Mutations in a nanobody directed at the YobU protein of Oceanobacillus

The target is YobU, a putative transcriptional regulator protein from Oceanobacillus; the sequence used here may be only one domain of it. The face considered in this section is assembled from three kinds of structure. Helices supply I42, G43, S44, F46, E47, R48, F50, T51, I122, A123 and V126, strands supply Y71, E151 and Y153, and loops supply G38, N39, G40, I157, D158, P159 and A160. It is therefore a mixed surface, with greasy and aromatic side chains lying among the acidic residues E47, E151 and D158.

Target sequence: MKQDKSAVNIKPLRMEKRPAFTLAGVSMITTNEAEQSGNGKIGSLFERFFTDNIGEKLDVNIREAGYYGCYFHYQQEEKGTYEIMLSVQIMEDSVVQNVEGIQTYTLPEATYAVFVTEKGPIAEKVPQAWAAIWEWQQLPENIRTFTGDFEYYAGDIDPANGQVEIYIAIE

The binder is a nanobody, a single antibody domain that usually meets its target through three loops, CDR1, CDR2 and CDR3. Its residues are numbered sequentially along the chain shown, not by an antibody scheme.

Starting binder sequence: DVQLQASGGGSVQAGGSLRLSCVASQNVDSFIFIGWYRQVPGSQRERVALINLMGIDYAGSVEGRFTISRDNAKNSIYLQMNNLKPEDSAVYYCRAYKKKDYWGQGTQVTVSS

Modelled complex:
């Protein structure tokens, strides 16, 4: 995940319990250190997903139009490796394993602290929100579970002037 | 349909600086991603710097030396290239994606020892 060093004082808008659901897309393993030091690989996910027509390959298996940036398989919470997937929600019991390069992950039933970015250029606002989330999680009452966290991008989102919801799994 | 026009290439000594510009026919924040790629003859185009929905991404070989920026009033992105090295010599292309993949024409950067 990318962070902007500008201070953003964002608090969660709400807490929300969600049932398990499954995402499919393109993924890679990285670290926050690698993404911040220029050895990051997140940019390649955008190339792979959009220019390799992943949506067309998933076709009828897609449950709805929104996109998910999903963080999972944490090895040492935010300090270690994690898997990042640019993805869409798929229909329950979909079979997508015959499509080269497509990964799936099922997020378990969980409660989320939900943050909403300020309206504006989402490439700027998402990193600012993550910086605020890192401060927020330092409070002892805010206990992250690291079972899967995600950014939700509405299907009709305007990249120049939009809002992104960020879901942080908590106890 | 999107038009992209890259400019600012040229010849410079190692250690020098250049600034590339790419003018788009629409607001540069409206793209899913937009940025700079480069190509040396006989190689594939490689990503240099990209603005995407999750932020700004730089290739490791240019981190700390190159900076991508944007000016929405001019529908432009820039690549400030500092401390240039001979291995930075390439044709530089701007690329944008919104429903389709768009490429500008290249601009040559040549860095001499």
């Amino acid at each position: 995940m990318k962070q902007d060093k500008s201070a953003v004082n964002i608090k969660p808008l709400r807490m929300e319990k969600r049932p398990a659901f499954t995402l499919a897309g393109v993924s890679m393993i990285t670290t926050n250190e690698a993404e911040q030091s220029g050895n990051g690989k997140i940019g390649s996910l955008f190339e792979r997903f959009f220019t390799d027509n992943i949506g067309e390959k998933l076709d009828v298996n897609i449950r709805e139009a929104g996109y998910y940036g999903c963080y999972f398989h944490y090895q040492q919470e935010e300090k270690g490796t994690y898997e990042i997937m640019l993805s869409v929600q798929i229909m329950e019991d979909s079979v997508v394993q015959n499509v080269e390069g497509i990964q799936t992950y099922t997020l378990p039933e969980a409660t989320y602290a939900v943050f909403v970015t300020e309206k504006g250029p989402i490439a700027e606002k998402v990193p600012q929100a993550w910086a605020a989330i890192w401060e927020w999680q330092q409070l002892p009452e805010n206990i992250r579970t690291f079972t899967g966290d995600f950014e939700y991008y509405a299907g009709d989102i305007d990249p120049a002037n939009g809002q992104v919801e960020i879901y942080i799994a908590i106890e | 349909d999107v038009q992209l026009q890259a400019s600012g290439g040229g010849s410079v000594q190692a250690g020098g600086s250049l600034r590339l510009s790419c003018v788009a026919s629409q607001n540069v924040d409206s793209f899913i991603f937009i940025g700079w790629y480069r190509q040396v003859p006989g190689s594939q185009r490689e990503r240099v710097a990209l603005i995407n929905l999750m932020g700004i991404d730089y290739a490791g070989s240019v981190e700390g030396r190159f900076t991508i920026s944007r000016d929405n009033a001019k529908n432009s992105i820039y690549l400030q290239m500092n401390n240039l090295k001979p291995e930075d010599s390439a044709v530089y292309y701007c690329r944008a994606y919104k429903k389709k993949d768009y490429w500008g024409q290249g601009t040559q950067v040549t860095v001499s020892s």

All structures and outcomes here are computed, not measured: a structure prediction model proposes each complex, and the effect of a mutation on binding is judged from how that model rates the interface. Whether any of these designs binds in reality is unknown. Each design is compared with the parent, meaning the best design so far. The starting binder is the first parent, and the model does not place it on the target with any confidence, so its contacts cannot be described.

The first design carries D57S, in CDR2; relative to the parent, predicted binding deteriorates. The mutation replaces an acidic side chain with a small, neutral, polar one. Neither version is placed reliably, so the contacts offer no explanation, and the parent is kept.

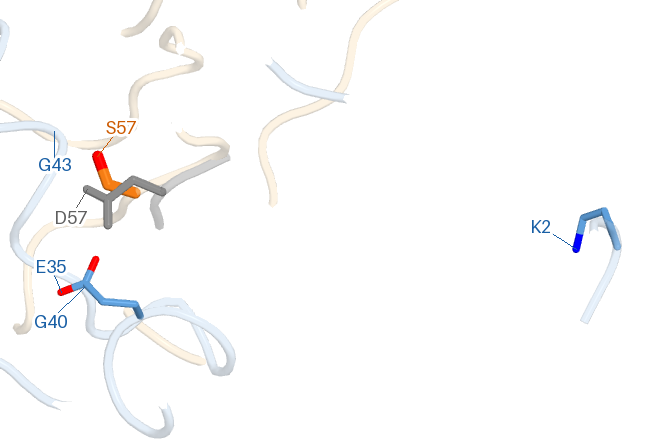
D57S in close-up, with the old side chain in gray, the new one in orange and the target's K2, E35, G40 and G43 in blue. Throughout, dashed lines are the polar contacts of just the one model drawn; the description keeps to bonds found in a majority of the models.

The next design tests D101Y, near the end of CDR3, and the mutation is predicted to reduce binding. A compact negative charge gives way to a large aromatic ring that can still form hydrogen bonds. With no trustworthy pose before or after, the reason stays open. The starting binder remains the parent.

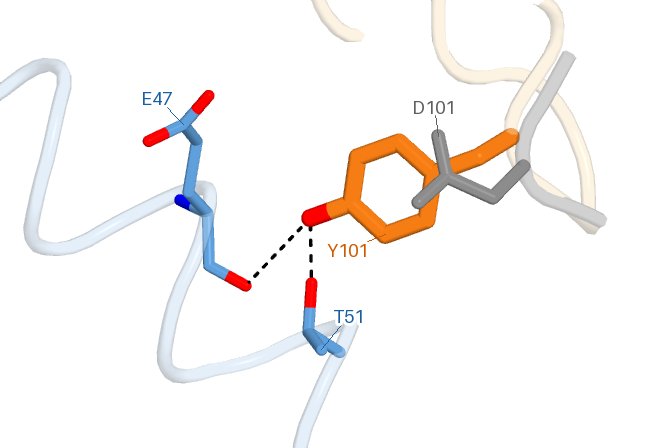
D101Y in close-up, with the target's E47 and T51.

L53V and D57E, both in CDR2, are then made together, and the modelled affinity for the target is lower than the parent's. Both changes are conservative: L53V trims a greasy side chain, while D57E keeps the negative charge on a longer one. The decline belongs to the pair, and without a dependable pose it cannot be divided between them. The parent does not change.

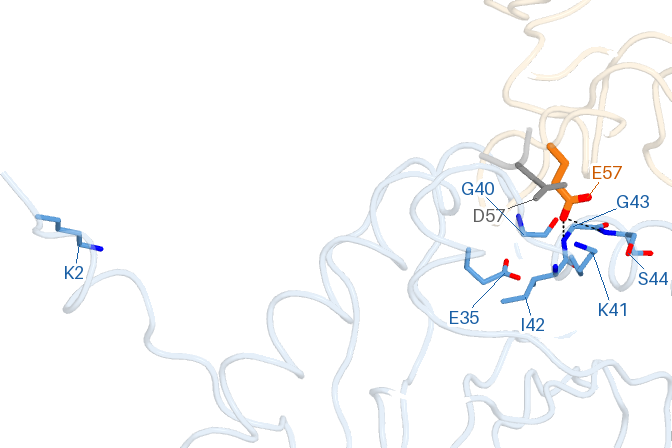
D57E in close-up, with target residues including K2, E35, G40, K41 and S44.

The following design combines F33D in CDR1, I56F and A59V in CDR2, and D101A in CDR3; its predicted binding affinity declines. F33D puts a charge where there was an aromatic ring, I56F and A59V add greasy bulk, and D101A removes a charge. Four simultaneous mutations and no settled pose leave the cause unassigned, and the parent is retained.

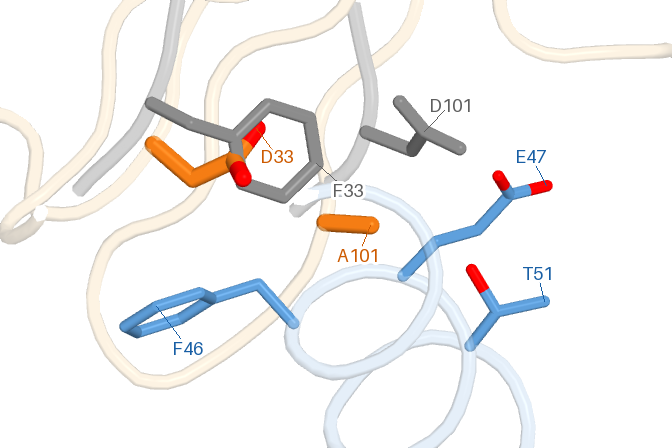
F33D and D101A in close-up, with the target's F46, E47 and T51.

F33L, in CDR1, is made alone; relative to the parent, binding is predicted to deteriorate. Leucine stays hydrophobic but gives up the flat aromatic ring. This may mean that the ring itself matters at position 33, although no reliable contacts exist to support the idea. The parent stands.

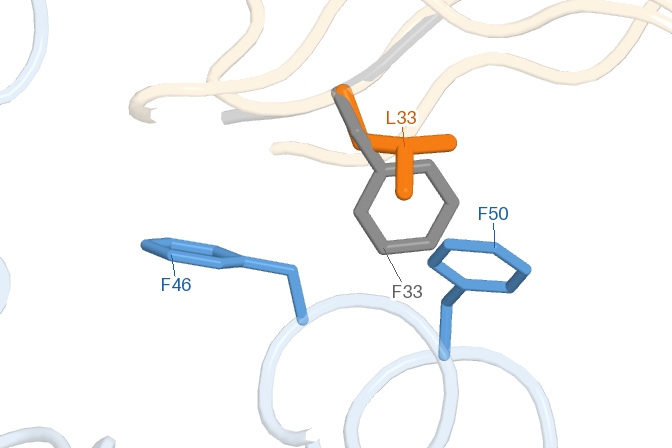
F33L in close-up, with the old binder laid onto the new pose and the target's F46 and F50 drawn.

M54P, in CDR2, is predicted to do next to nothing to binding. A long, flexible, greasy side chain is exchanged for a compact, rigid one, and the result is about level with the parent. Neither residue has a contact that can be trusted, so the contacts do not say why the exchange is neutral. The design is not carried forward.

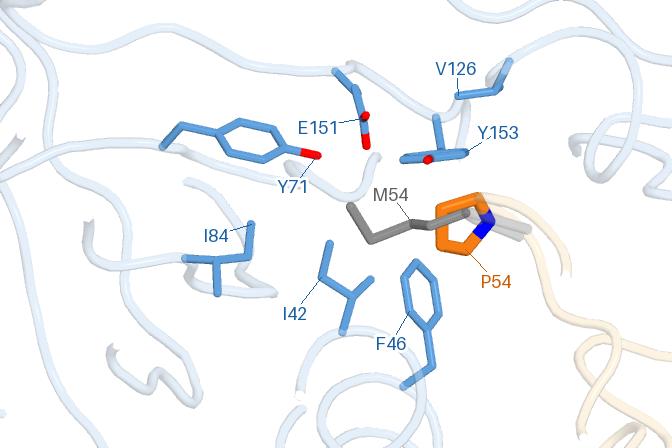
M54P in close-up, with target residues including I42, F46, Y71, E151 and Y153.

Another design brings together S30A in CDR1 and L50F, M54R and D57S in CDR2, and its predicted affinity for the target is higher than the parent's. The model now places the binder with confidence. R54 lies against the target's I42, G43 and F46, hydrogen-bonds to Y71 and forms a salt bridge with E151. F50 rests against E47, S57 hydrogen-bonds to E47, and A30 only brushes P159 and A160. The likeliest contributor is the new positive charge facing E151, but the four mutations arrive together and none can be credited alone. This design becomes the parent.

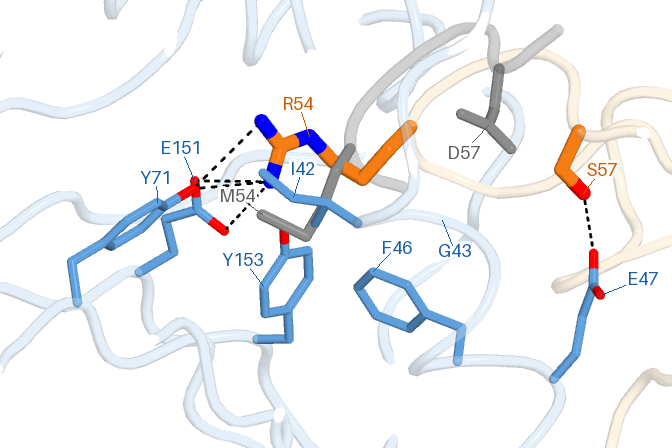
M54R and D57S in close-up, with target residues including I42, F46, E47, Y71 and E151.

On that parent, A30K in CDR1 is paired with S57T in CDR2, and the predicted binding affinity improves. K30 forms a salt bridge with the target's D158, where A30 had only grazed P159 and A160. T57 gives up the hydrogen bond to E47 and sits loosely by G40. Elsewhere, F33 gains contact with T51, while N52 loses a hydrogen bond to the backbone of G43. The opposite charges of K30 and D158 plausibly help, though the pair is not separated. This design is the new parent.

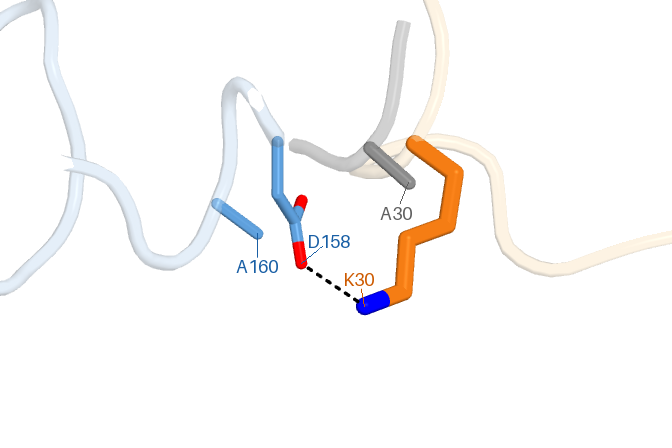
A30K in close-up, with the target's D158 and A160.

L53D in CDR2 and Y97K in CDR3 are combined next; relative to the parent, predicted binding deteriorates sharply. In the parent, L53 nestles against the target's F46, I122 and P159, and Y97 lies on F50. With both replaced, the model no longer settles on a pose. A probable reason is that charged side chains are poor substitutes in these greasy surroundings, but the two effects cannot be told apart. The parent stays.

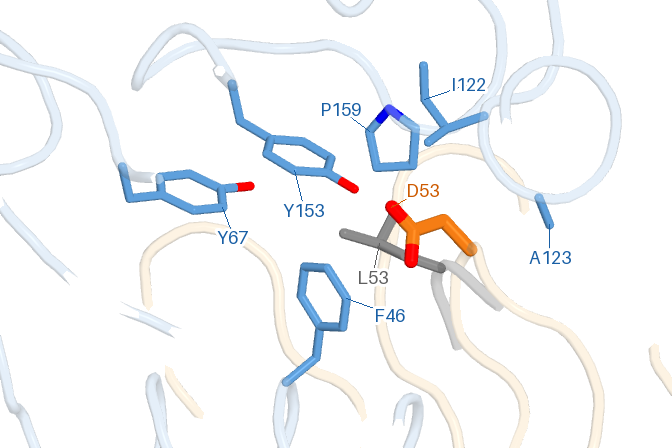
L53D in close-up, with the variant laid onto the earlier design's pose and target residues including F46, Y67, I122 and P159.

A further design joins L53A and T57V in CDR2 with R95H and K99R in CDR3, and together they are predicted to reduce binding strongly. L53 starts out against F46, I122 and P159, T57 lies near G40, and R95 near T51. K99 touches the target's R63, which carries the same charge. The confident placement is lost, so no new contacts can be read. Alanine's smaller greasy surface may contribute, but the loss belongs to all four. The parent is unchanged.

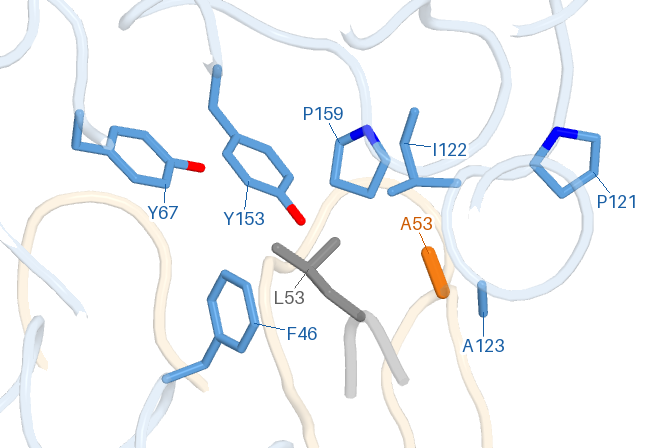
L53A in close-up, with the variant laid onto the earlier design's pose and target residues including F46, P121, I122 and P159.

The next combination is F33W in CDR1, L53I and G55N in CDR2, and Y97D in CDR3; its modelled affinity for the target is far lower than the parent's. Before the change, F33 touches E47 and T51, L53 fills the space by F46, I122 and P159, G55 just reaches A123, and Y97 lies on F50. Afterwards the pose is no longer reliable. Y97D, which sets a charge beside F50, is a plausible contributor, yet nothing isolates it. The design is set aside.

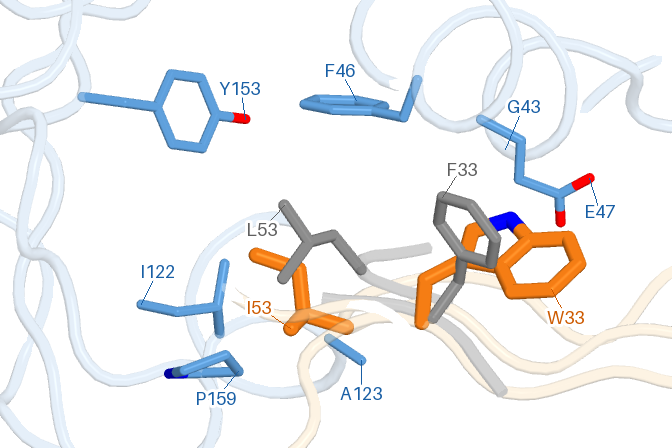
L53I and F33W in close-up, with the variant laid onto the earlier design's pose and target residues including F46, E47, I122 and P159.

For the design with L53G and G55D, both in CDR2, the predicted binding affinity falls by a wide margin. L53G removes the side chain that meets F46, I122 and P159, while G55D adds a charge where glycine only skims A123. The binder again loses its confident position. Losing the greasy side chain probably matters, but G55D may share the blame. The parent holds.

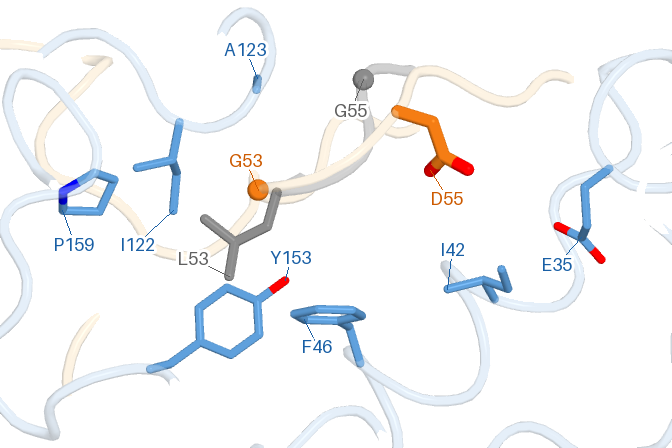
L53G and G55D in close-up, with target residues including E35, F46, I122, A123 and P159.

N52T, in CDR2, is tested alone; relative to the parent, predicted binding improves greatly. Both residues lie against the target's G43, so the local contact hardly changes. The differences appear elsewhere: F33 gains F46 but loses T51, R54 gains V126 but loses G43, and T57 forms a hydrogen bond to the backbone of G40. Threonine is smaller than asparagine and still polar, which may let the neighboring residues settle better, but these modest shifts do not fully explain so large a gain. The credit does belong to N52T, and this design becomes the parent.

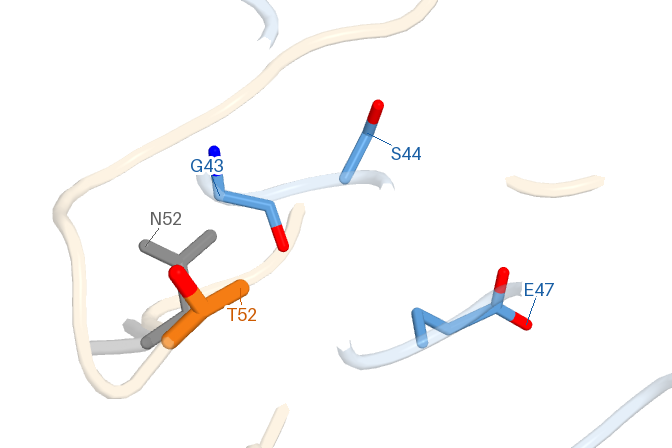
N52T in close-up, with the target's G43, S44 and E47.

T52I revisits the same position, and it is predicted to reduce binding severely. Threonine's contact with G43 disappears along with the confident pose. Isoleucine is larger and cannot hydrogen-bond through its side chain. Since asparagine and threonine are both polar and both allow a confident pose, the loss of polarity is a reasonable explanation. The parent with T52 is kept.

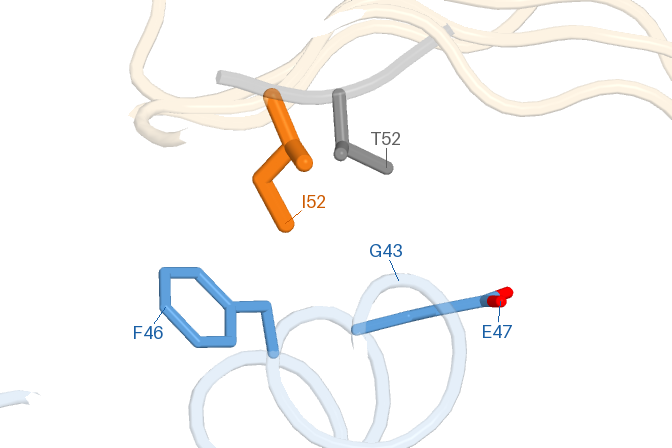
T52I in close-up, with the target's G43, F46 and E47.

F31R, in CDR1, is the only mutation in the next design, whose modelled affinity for the target is far lower than the parent's. Residue 31 lies at the margin of P159 both before and after, but the binder shifts around it. D29 loses its backbone-to-backbone hydrogen bond with A160 and its packing there, and F33 loses F46. Exchanging an aromatic ring for a long, charged side chain may unsettle this loop. The parent remains in place.

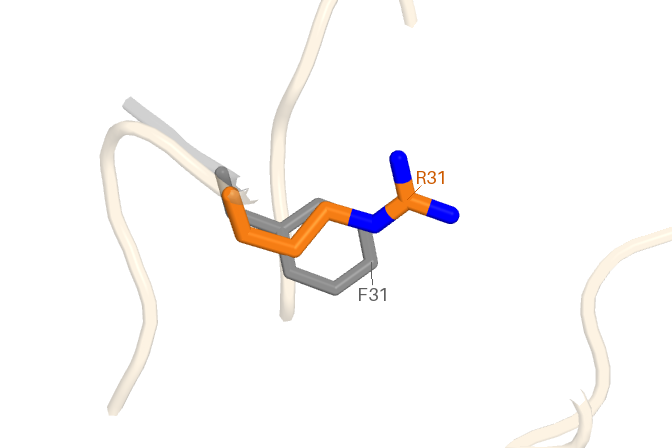
F31R in close-up, with the old binder laid onto the new pose and no target residue near enough to be drawn.

With R54Y, in CDR2, the predicted binding affinity drops heavily. In the parent, R54 lies against I42, F46 and V126, hydrogen-bonds to Y71 and Y153, and forms a salt bridge with E151. Tyrosine is large and can hydrogen-bond, but it carries no positive charge to pair with E151, which is the likely reason that the pose is lost. As a single mutation, it shows how much the modelled interface depends on R54. The parent keeps its arginine.

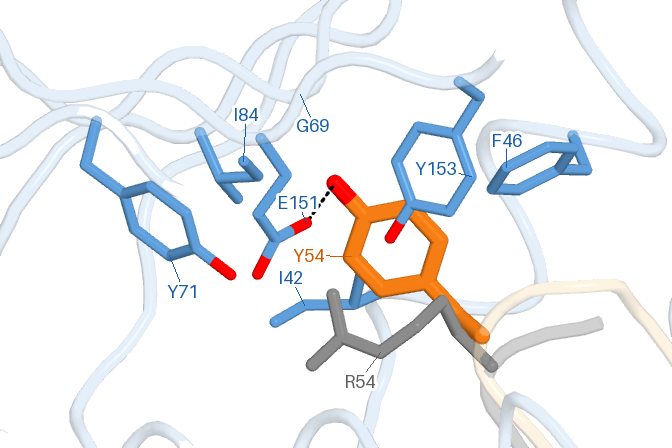
R54Y in close-up, with target residues including I42, F46, Y71, E151 and Y153.

Another design carries D29E and I32T in CDR1, G55V in CDR2 and Y97W in CDR3; relative to the parent, predicted binding deteriorates greatly. E29 loses D29's contacts with A160 and comes close to D158, which is also negative, and K30 loses its salt bridge with D158. T32 still touches F50, V55 brushes I42, G43 and A123, and W97 covers F50 and T51. R47 gains a hydrogen bond to S44 but no longer packs against E47, and Y37 loses its hydrogen bond to E47. T52 gains contact with F46, and R54 with E151. Repulsion between E29 and D158 may contribute, but the four mutations are not separated. The parent is kept.

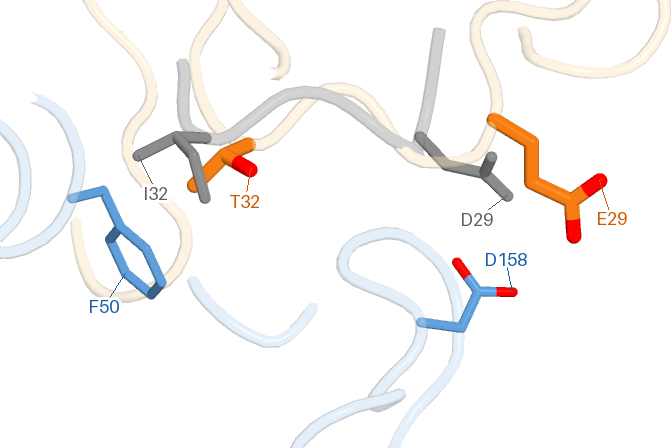
D29E and I32T in close-up, with the old binder laid onto the new pose and the target's F50 and D158 drawn.

The best design of the series is therefore the one completed by N52T. It differs from the starting binder by S30K, L50F, N52T, M54R and D57T, and its predicted binding is far better.

Final binder sequence: DVQLQASGGGSVQAGGSLRLSCVASQNVDKFIFIGWYRQVPGSQRERVAFITLRGITYAGSVEGRFTISRDNAKNSIYLQMNNLKPEDSAVYYCRAYKKKDYWGQGTQVTVSS

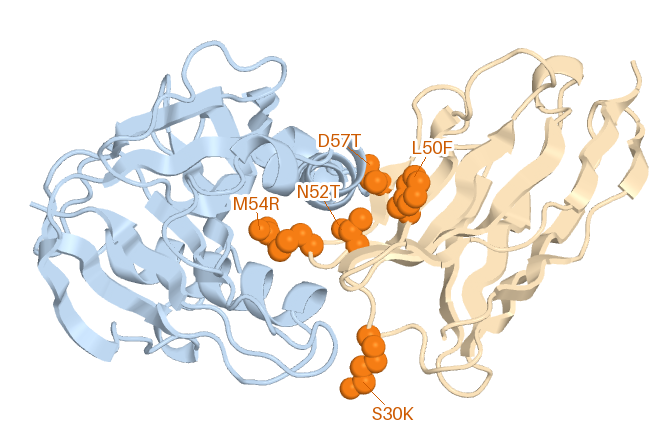
The whole final complex, with the target in pale blue, the binder in pale orange, and the side chains that differ from the start as orange spheres.

Taken together, the predictions favor a binder that matches the mixed character of this face. CDR2 carries much of the modelled interface. Position 54 wants a long, positively charged side chain that can reach E151, Y71 and Y153; the single change to tyrosine costs a great deal. Position 52 wants a small, polar residue beside G43: threonine is preferred to asparagine, and isoleucine is to be avoided. Position 53 appears to want leucine among F46, I122, Y153 and P159. Valine, isoleucine, alanine, glycine and aspartate all accompany losses there, though always alongside other mutations. Threonine suits position 57 in the final design, where it hydrogen-bonds to the backbone of G40, but its own contribution is never isolated. F50, against E47, is likewise untested alone.

In CDR1, a positive charge at position 30 suits D158, and an aromatic residue at position 31 is favored over arginine. Phenylalanine is the best residue seen at position 33, with F46 and E47 as its partners, although the test of leucine alone comes before any confident pose exists. D29 is best left as it is, since its longer relative appears only in a losing combination. In CDR3, Y97 lies on F50, and replacements by lysine, aspartate and tryptophan all occur in weaker groups. R95 pairs with E47 and hydrogen-bonds to T51, as a positive residue facing an acidic one should. R47 also pairs with E47, and Y37 hydrogen-bonds to it.

The predictions thus favor positive side chains opposite E47, E151 and D158, and greasy or aromatic ones around F46, F50 and I122. They advise against placing charge in those greasy patches, against extra negative charge near D158, and against filling G55, where asparagine, aspartate and valine appear only in losing combinations.